# Mutating a minibinder against a DUF3892 domain-containing protein

The target was a DUF3892 domain-containing protein from Oxalobacteraceae.

Target sequence: MSVHLIEAVRFNDAGDRVEMVRWGRGHRKADGSPGWDAVTAEQDVNLVVDALHFGDEVATAFKVGSDMVLGPRVHIVIHQHGIEDIDTIDHDVPGRTLADLPRF

Starting binder sequence: SEFERQLREIQREDNAYLARARARGDRYSPEAQRYFRESRAKKRRLYREFFGEDPPPYNYYYYQ

Structure prediction before any mutation:
């Protein structure tokens, strides 16, 4: 099982769907913070959906001050007309949604 | 692995298609959605060819 970390997002013009992410392979460190194993790249959200379909874990990573903090995982959501997208599994972490990530 | 190599080749084709679809403004058209459904089916068949079973099922969440 691989872990990927999303560090930035681009939404469509309407702001209601993810178009692209900046992400890369990573891992959880022993102290719970994120670590990256590869250079990040800007890629279409379809690649995130692929990873989730094959059982990879995808999570967010947020900058808090000078530190990087591991954020919620994402899952596949289905919009009207069957359009696949991603969203965070938000239960207890306000302010750490995809909309709270840096834009590019 | 050979599976990963072939999977990355399919994904490269998907990325090229998406770049063109985005440039045309039809990334979310019915045609593009059909393309990705078919591409995912191809990737699932590839997985089955190498591992003898389907990938684990994914539980979707639906917006209203």
């Amino acid at each position: 099982m691989s872990v990927h970390l999303i560090e930035a997002v681009r939404f469509n013009d309407a702001g209601d769907r993810v178009e692209m992410v900046r992400w890369g392979r990573g891992h959880r460190k022993a102290d719970g913070s994120p670590g990256w194993d590869a250079v990040t790249a800007e890629q279409d959200v379809n690649l995130v959906v692929d990873a989730l379909h094959f059982g990879d874990e995808v999570a967010t990573a947020f900058k808090v001050g000078s530190d990087m903090v591991l954020g919620p995982r994402v899952h596949i959501v289905i919009h009207q007309h069957g359009i696949e997208d991603i969203d965070t599994i938000d239960h207890d972490v306000p302010g750490r949604t995809l909309a709270d990530l840096p834009r590019f | 692995s050979e599976f990963e190599r072939q999977l990355r080749e399919i994904q490269r084709e998907d990325n090229a298609y998406l770049a063109r679809a985005r440039a045309r403004g039809d990334r979310y058209s019915p045609e593009a959605q059909r393309y990705f459904r078919e591409s995912r089916a191809k990737k699932r068949r590839l997985y089955r060819e190498f591992f003898g079973e389907d990938p684990p099922p994914y539980n979707y969440y639906y917006y209203q």

All structures and effects described here were computed predictions, not measurements, and real binding may differ.

## The second helix and the loop before it

Once p.Phe36Ile was made in the binder's second helix, the predicted interaction with the target was greatly strengthened. Both phenylalanine and isoleucine rested against target Asn46, so the contacts did not explain the gain. The smaller, branched side chain may have fitted this polar surface more easily than an aromatic ring. This variant became the parent, the best design so far and the basis for the next mutation.

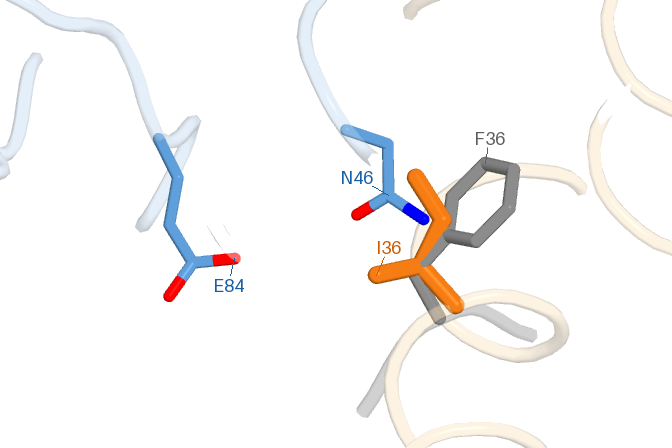
Binder p.Phe36Ile is shown near target Asn46 and Glu84, with the old side chain in gray, the new one in orange and target residues in blue. Dashes in these pictures mark polar contacts in a single prediction; the text counts only contacts that most of the models share.

Variant p.Arg27Lys, in the loop between the helices, was modelled as a weaker binder than the parent. Lysine kept arginine's salt bridge to target Asp44 and added a hydrogen bond to the backbone of target Glu19, but binder Arg40 lost its hydrogen bond to target Asn46. Positive charge alone was apparently not enough, perhaps because arginine's broad guanidinium group positioned the loop better. Arg27 was retained.

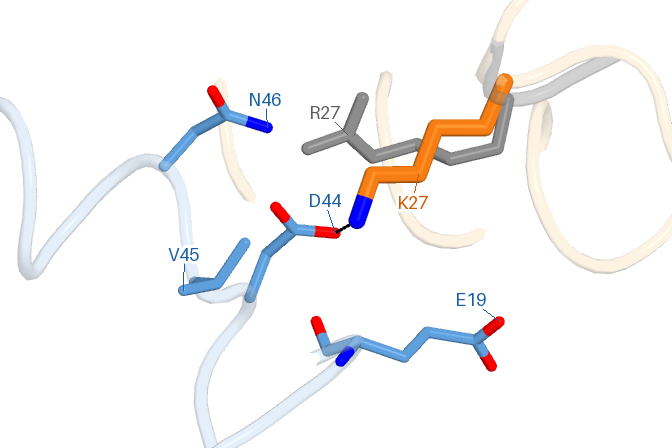
Binder p.Arg27Lys is shown with target Glu19, Asp44, Val45 and Asn46.

At the same position, p.Arg27Leu was a large loss for predicted binding. Leucine only grazed target Asp44 and could not form the salt bridge. Although new contacts appeared elsewhere, binder Leu18 and Arg40 both lost interactions with target Asn46. The milder effect of lysine suggested that charge pairing supplied much of this position's value. The parent was unchanged.

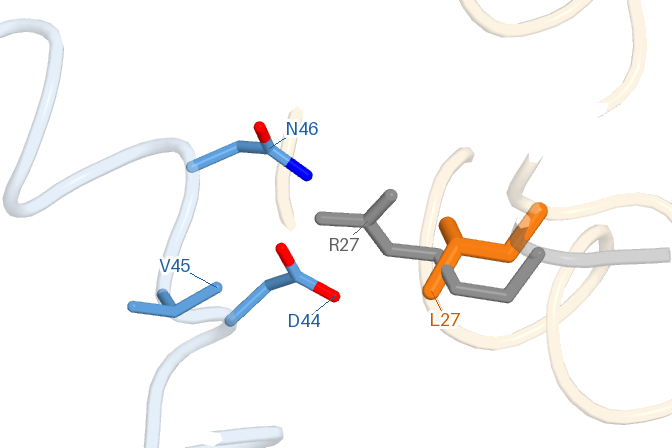
Binder p.Arg27Leu is shown with target Asp44, Val45 and Asn46.

## The C-terminal tail and the interhelical loop

With p.Tyr63Lys in the binder's tail, the computed interaction stayed about as strong as in the parent. Tyrosine had lain against target Val77 and His79, with a hydrogen bond to target Asp87 and a backbone hydrogen bond to target Ile78. Lysine exchanged these for a salt bridge to Asp87, which may have offset their loss. The mutation was not kept.

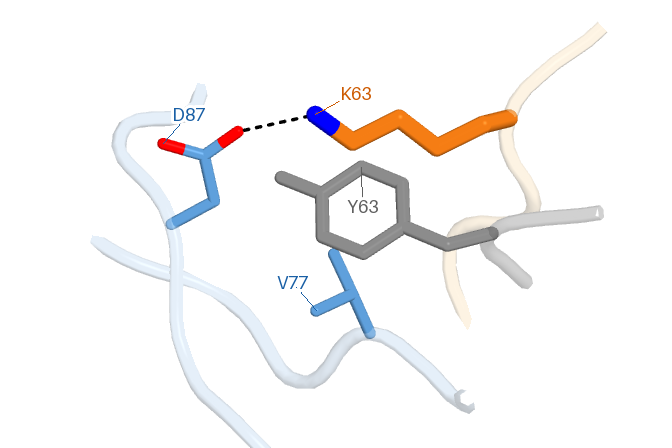
Binder p.Tyr63Lys is shown near target Val77 and Asp87, with the parent superimposed on the variant's pose.

Variant p.Tyr60Val, also in the tail, behaved in the prediction much like the parent. Valine preserved the packing against target Ile76 and Ile78 but gave up tyrosine's packing and hydrogen bond with target His53. Binder Gln11 also lost contact with target Leu47. A small hydrophobic side chain seemed sufficient beside the isoleucines, but it offered no advantage, and Tyr60 stayed.

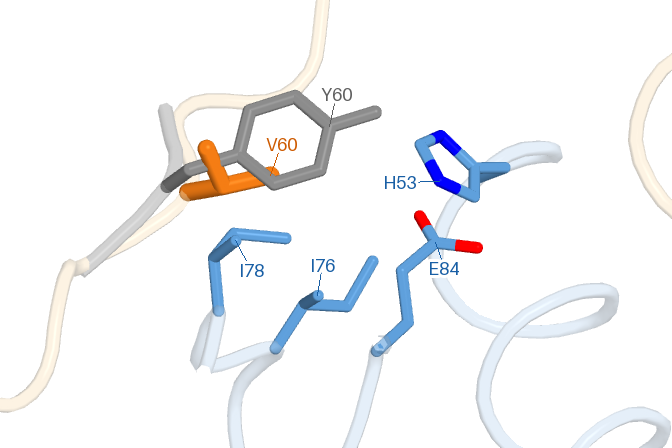
Binder p.Tyr60Val is shown with target His53, Ile76, Ile78 and Glu84.

In the interhelical loop, p.Tyr28Phe was predicted to be binding-neutral. Phenylalanine leaned on target Arg17 and Ile83 as tyrosine had, which suggested that the hydroxyl group contributed little. Elsewhere, binder Asn15 lost its hydrogen bond to the backbone of target Asp44. The parent was retained.

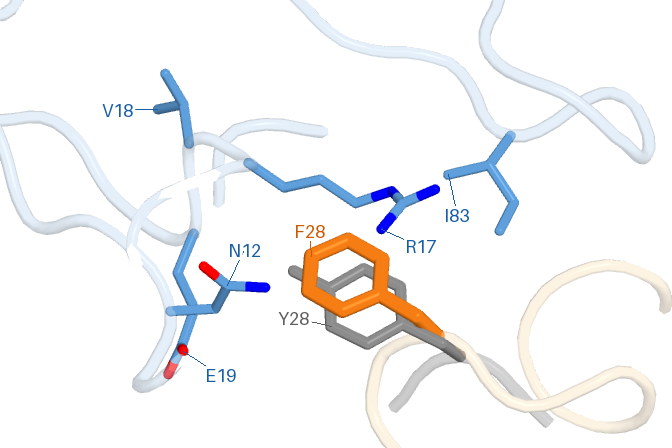
Binder p.Tyr28Phe is shown with target Asn12, Arg17, Val18, Glu19 and Ile83.

After p.Pro56Leu was introduced into the tail, the modelled interaction remained at about the parent's level. Proline had merely brushed target His53, and leucine was similarly peripheral to target His53, Phe54 and Gly55. Neighbouring contacts shifted: binder Tyr58, for example, gained a backbone hydrogen bond to target Leu52 but stopped packing against target Ile76. Such exchanges may have cancelled out, and the mutation was set aside.

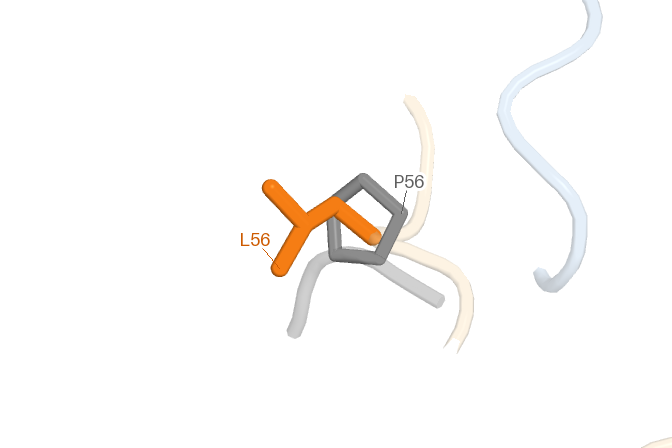
Binder p.Pro56Leu is shown, with no target residue near enough to draw.

Variant p.Tyr62Ser, further along the tail, was modelled as an improved binder. Tyrosine had rested on target Ile78, whereas serine made no lasting contact with the target. Binder Tyr63 now settled against target His75 and Ile89, and binder Arg44 reached target Phe54, while binder Lys43, Tyr60 and Tyr61 each lost some packing. The benefit was therefore probably indirect, with the small polar residue letting the tail lie differently. This variant, carrying both Ile36 and Ser62, became the parent.

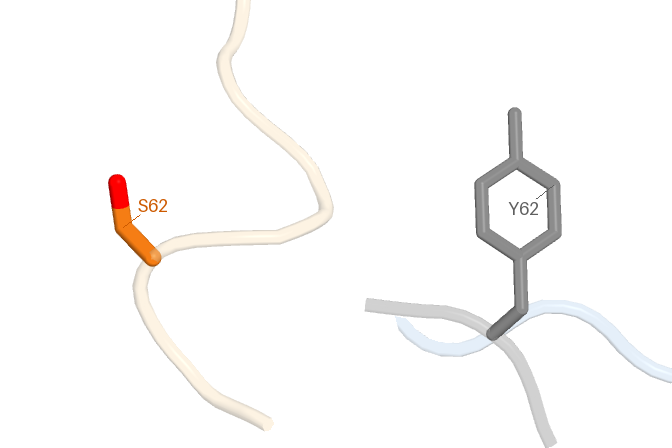
Binder p.Tyr62Ser is shown with the previous parent superimposed on the new pose and no target residue near enough to draw.

## Contacts around target Asp44 and His75

In the first helix, p.Asn15His was a loss for predicted binding. Asparagine had packed against target Gln43 and hydrogen-bonded to the backbone of target Asp44, and histidine kept only the packing. New contacts from binder Gln11 and Lys43 to target Asp50 came with the loss of binder Arg44's contact with target Phe54. The compact amide probably suited this backbone better than a ring, although the same hydrogen bond had disappeared without penalty in p.Tyr28Phe. Asn15 was retained.

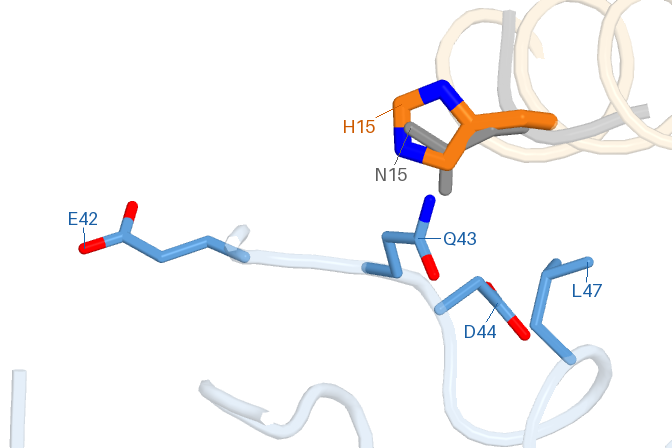
Binder p.Asn15His is shown with target Glu42, Gln43, Asp44 and Leu47.

Once p.Tyr63Gln was made in the tail, the expected interaction was about the same as the parent's. Glutamine maintained tyrosine's contact with target His75 but not that with target Ile89. Together with the earlier lysine variant, this step suggested that position 63 did not require an aromatic ring. The parent kept its tyrosine.

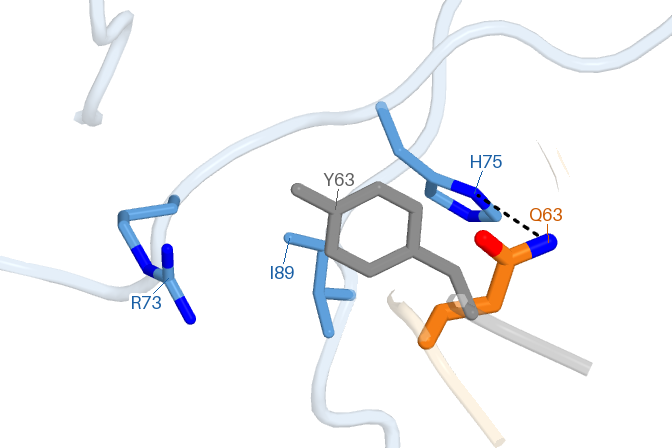
Binder p.Tyr63Gln is shown with target Arg73, His75 and Ile89.

Variant p.Arg27Leu, now made in the loop of the Ser62 parent, was predicted to be a severely compromised binder. The salt bridge to target Asp44 gave way to glancing contacts with target Arg17, Asp44 and Asn46, and binder Arg40 again lost its hydrogen bond to Asn46. The altered tail had evidently not relieved the need for a positive charge here, and the mutation was discarded.

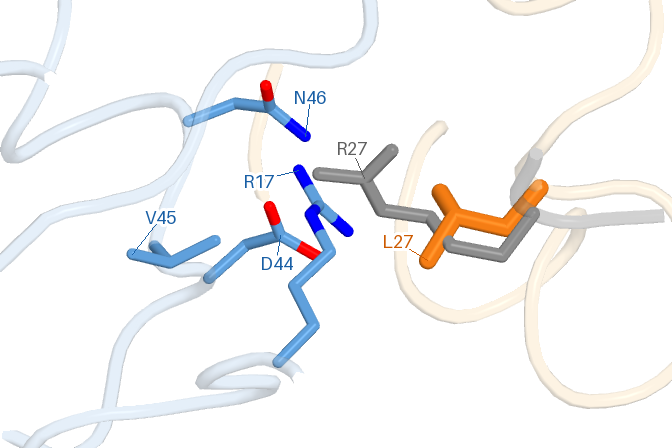
Binder p.Arg27Leu is shown with target Arg17, Asp44, Val45 and Asn46.

## The helix and tail around target Asp50 and His53

In the second helix, p.Arg40Pro was a large loss for computed binding. Arginine had formed salt bridges to target Asp50 and Glu84 and hydrogen bonds to target Asn46 and His53, while also lying against the histidine. The variant could not be placed reliably on the target, so its contacts were unknown. Proline has no charge and no backbone amide hydrogen, and it probably disturbed both the polar network and the helix. Arg40 was kept.

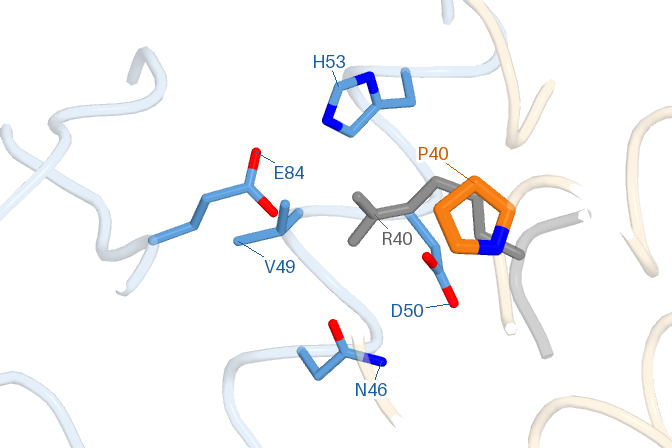
Binder p.Arg40Pro is superimposed on the parent's pose, beside target Asn46, Val49, Asp50, His53 and Glu84.

When p.Lys43Tyr was made one turn along that helix, the predicted interaction was severely undermined. Lysine had paired its charged tip with target Asp50 and packed against target Phe54. No dependable binding arrangement emerged for the variant. Tyrosine could not supply the salt bridge, and its ring may also have crowded the site, but this step could not separate those explanations. The parent stood.

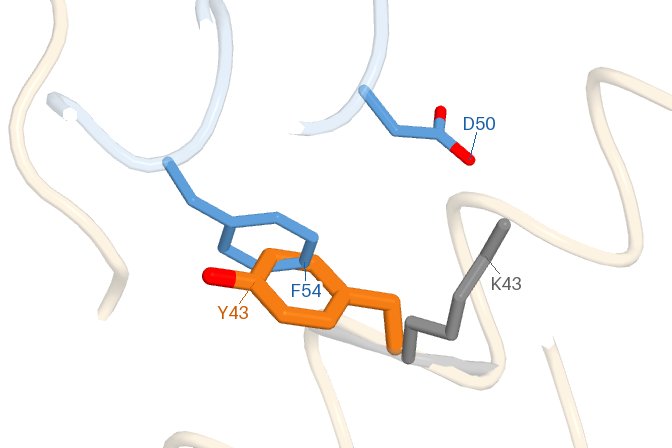
Binder p.Lys43Tyr is superimposed on the parent's pose, beside target Asp50 and Phe54.

Variant p.Tyr60Phe, in the tail, was modelled as roughly equivalent to the parent. Tyrosine had covered target Ile76 and Ile78 and hydrogen-bonded to target Glu84, whereas phenylalanine only skimmed target His75 and Ile76. Binder Tyr63 lost its packing, but binder Tyr61 moved onto target His53, Ile76 and Ile78. One tail residue thus appeared able to stand in for another. The mutation was not carried forward.

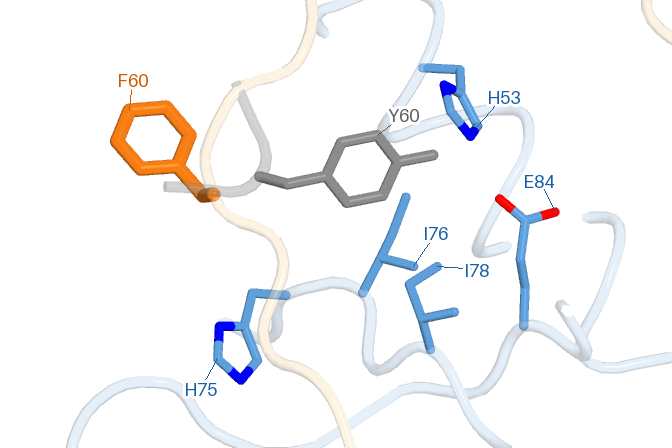
Binder p.Tyr60Phe is shown with target His53, His75, Ile76, Ile78 and Glu84.

Back in the second helix, p.Arg40Ile came at a large cost to predicted binding. Isoleucine scarcely reached target Asp50 and Glu84 and reproduced none of arginine's salt bridges or hydrogen bonds. Because a helix accommodates isoleucine far more readily than proline, this step pointed to the long, charged side chain itself as important. The parent kept Arg40.

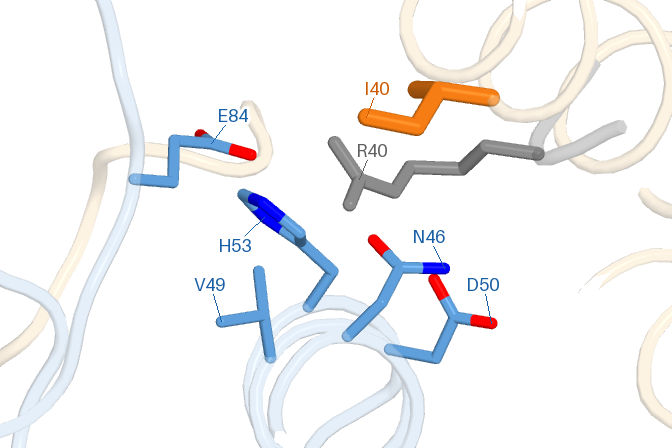
Binder p.Arg40Ile is shown with target Asn46, Val49, Asp50, His53 and Glu84.

Once p.Ala41Ile was made at the adjacent helical position, the modelled interaction was essentially preserved. Neither alanine nor isoleucine engaged the target consistently, which probably explained why the extra bulk was tolerated. Binder Arg44 lost its contact with target Phe54 at no apparent cost. The mutation was not adopted.

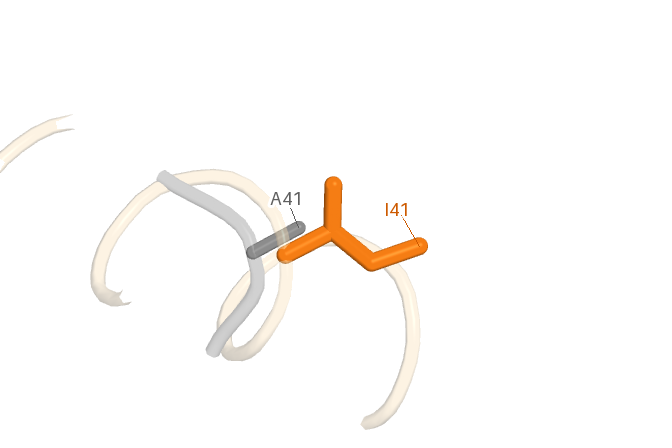
Binder p.Ala41Ile is shown, with no target residue near enough to draw.

## The interface as a whole

The best design combined p.Phe36Ile and p.Tyr62Ser. Its interface was modelled with confidence, and it was predicted to bind far better than the starting design.

Final binder sequence: SEFERQLREIQREDNAYLARARARGDRYSPEAQRYIRESRAKKRRLYREFFGEDPPPYNYYSYQ

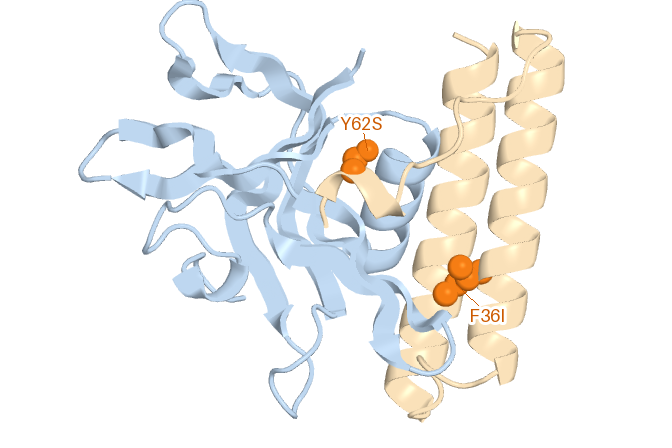
The final complex is shown with the target in pale blue, the binder in pale orange and the side chains that differ from the start as orange spheres.

Above all, the predictions favored positive binder side chains facing the target's acidic residues: Arg27 at Asp44, Arg40 between Asp50 and Glu84, and Lys43 at Asp50, where it also lay against Phe54. Every uncharged replacement tried at these positions was strongly disfavored, and even lysine fell short at position 27. Against the neighbouring polar surface, the predictions preferred binder Ile36 to phenylalanine beside target Asn46, and binder Asn15 to histidine beside target Gln43 and Asp44.

The binder's tail covered target Ile76 and Ile78 with more freedom. The predictions tolerated the substitutions tried at binder positions 56, 60 and 63, as they did at 28 and 41 outside the tail, and favored a small serine over tyrosine at 62. On this evidence, the favored binder kept its charge pairs intact, avoided proline within the contacting helix, and carried compact side chains rather than rings at positions 15, 36 and 62.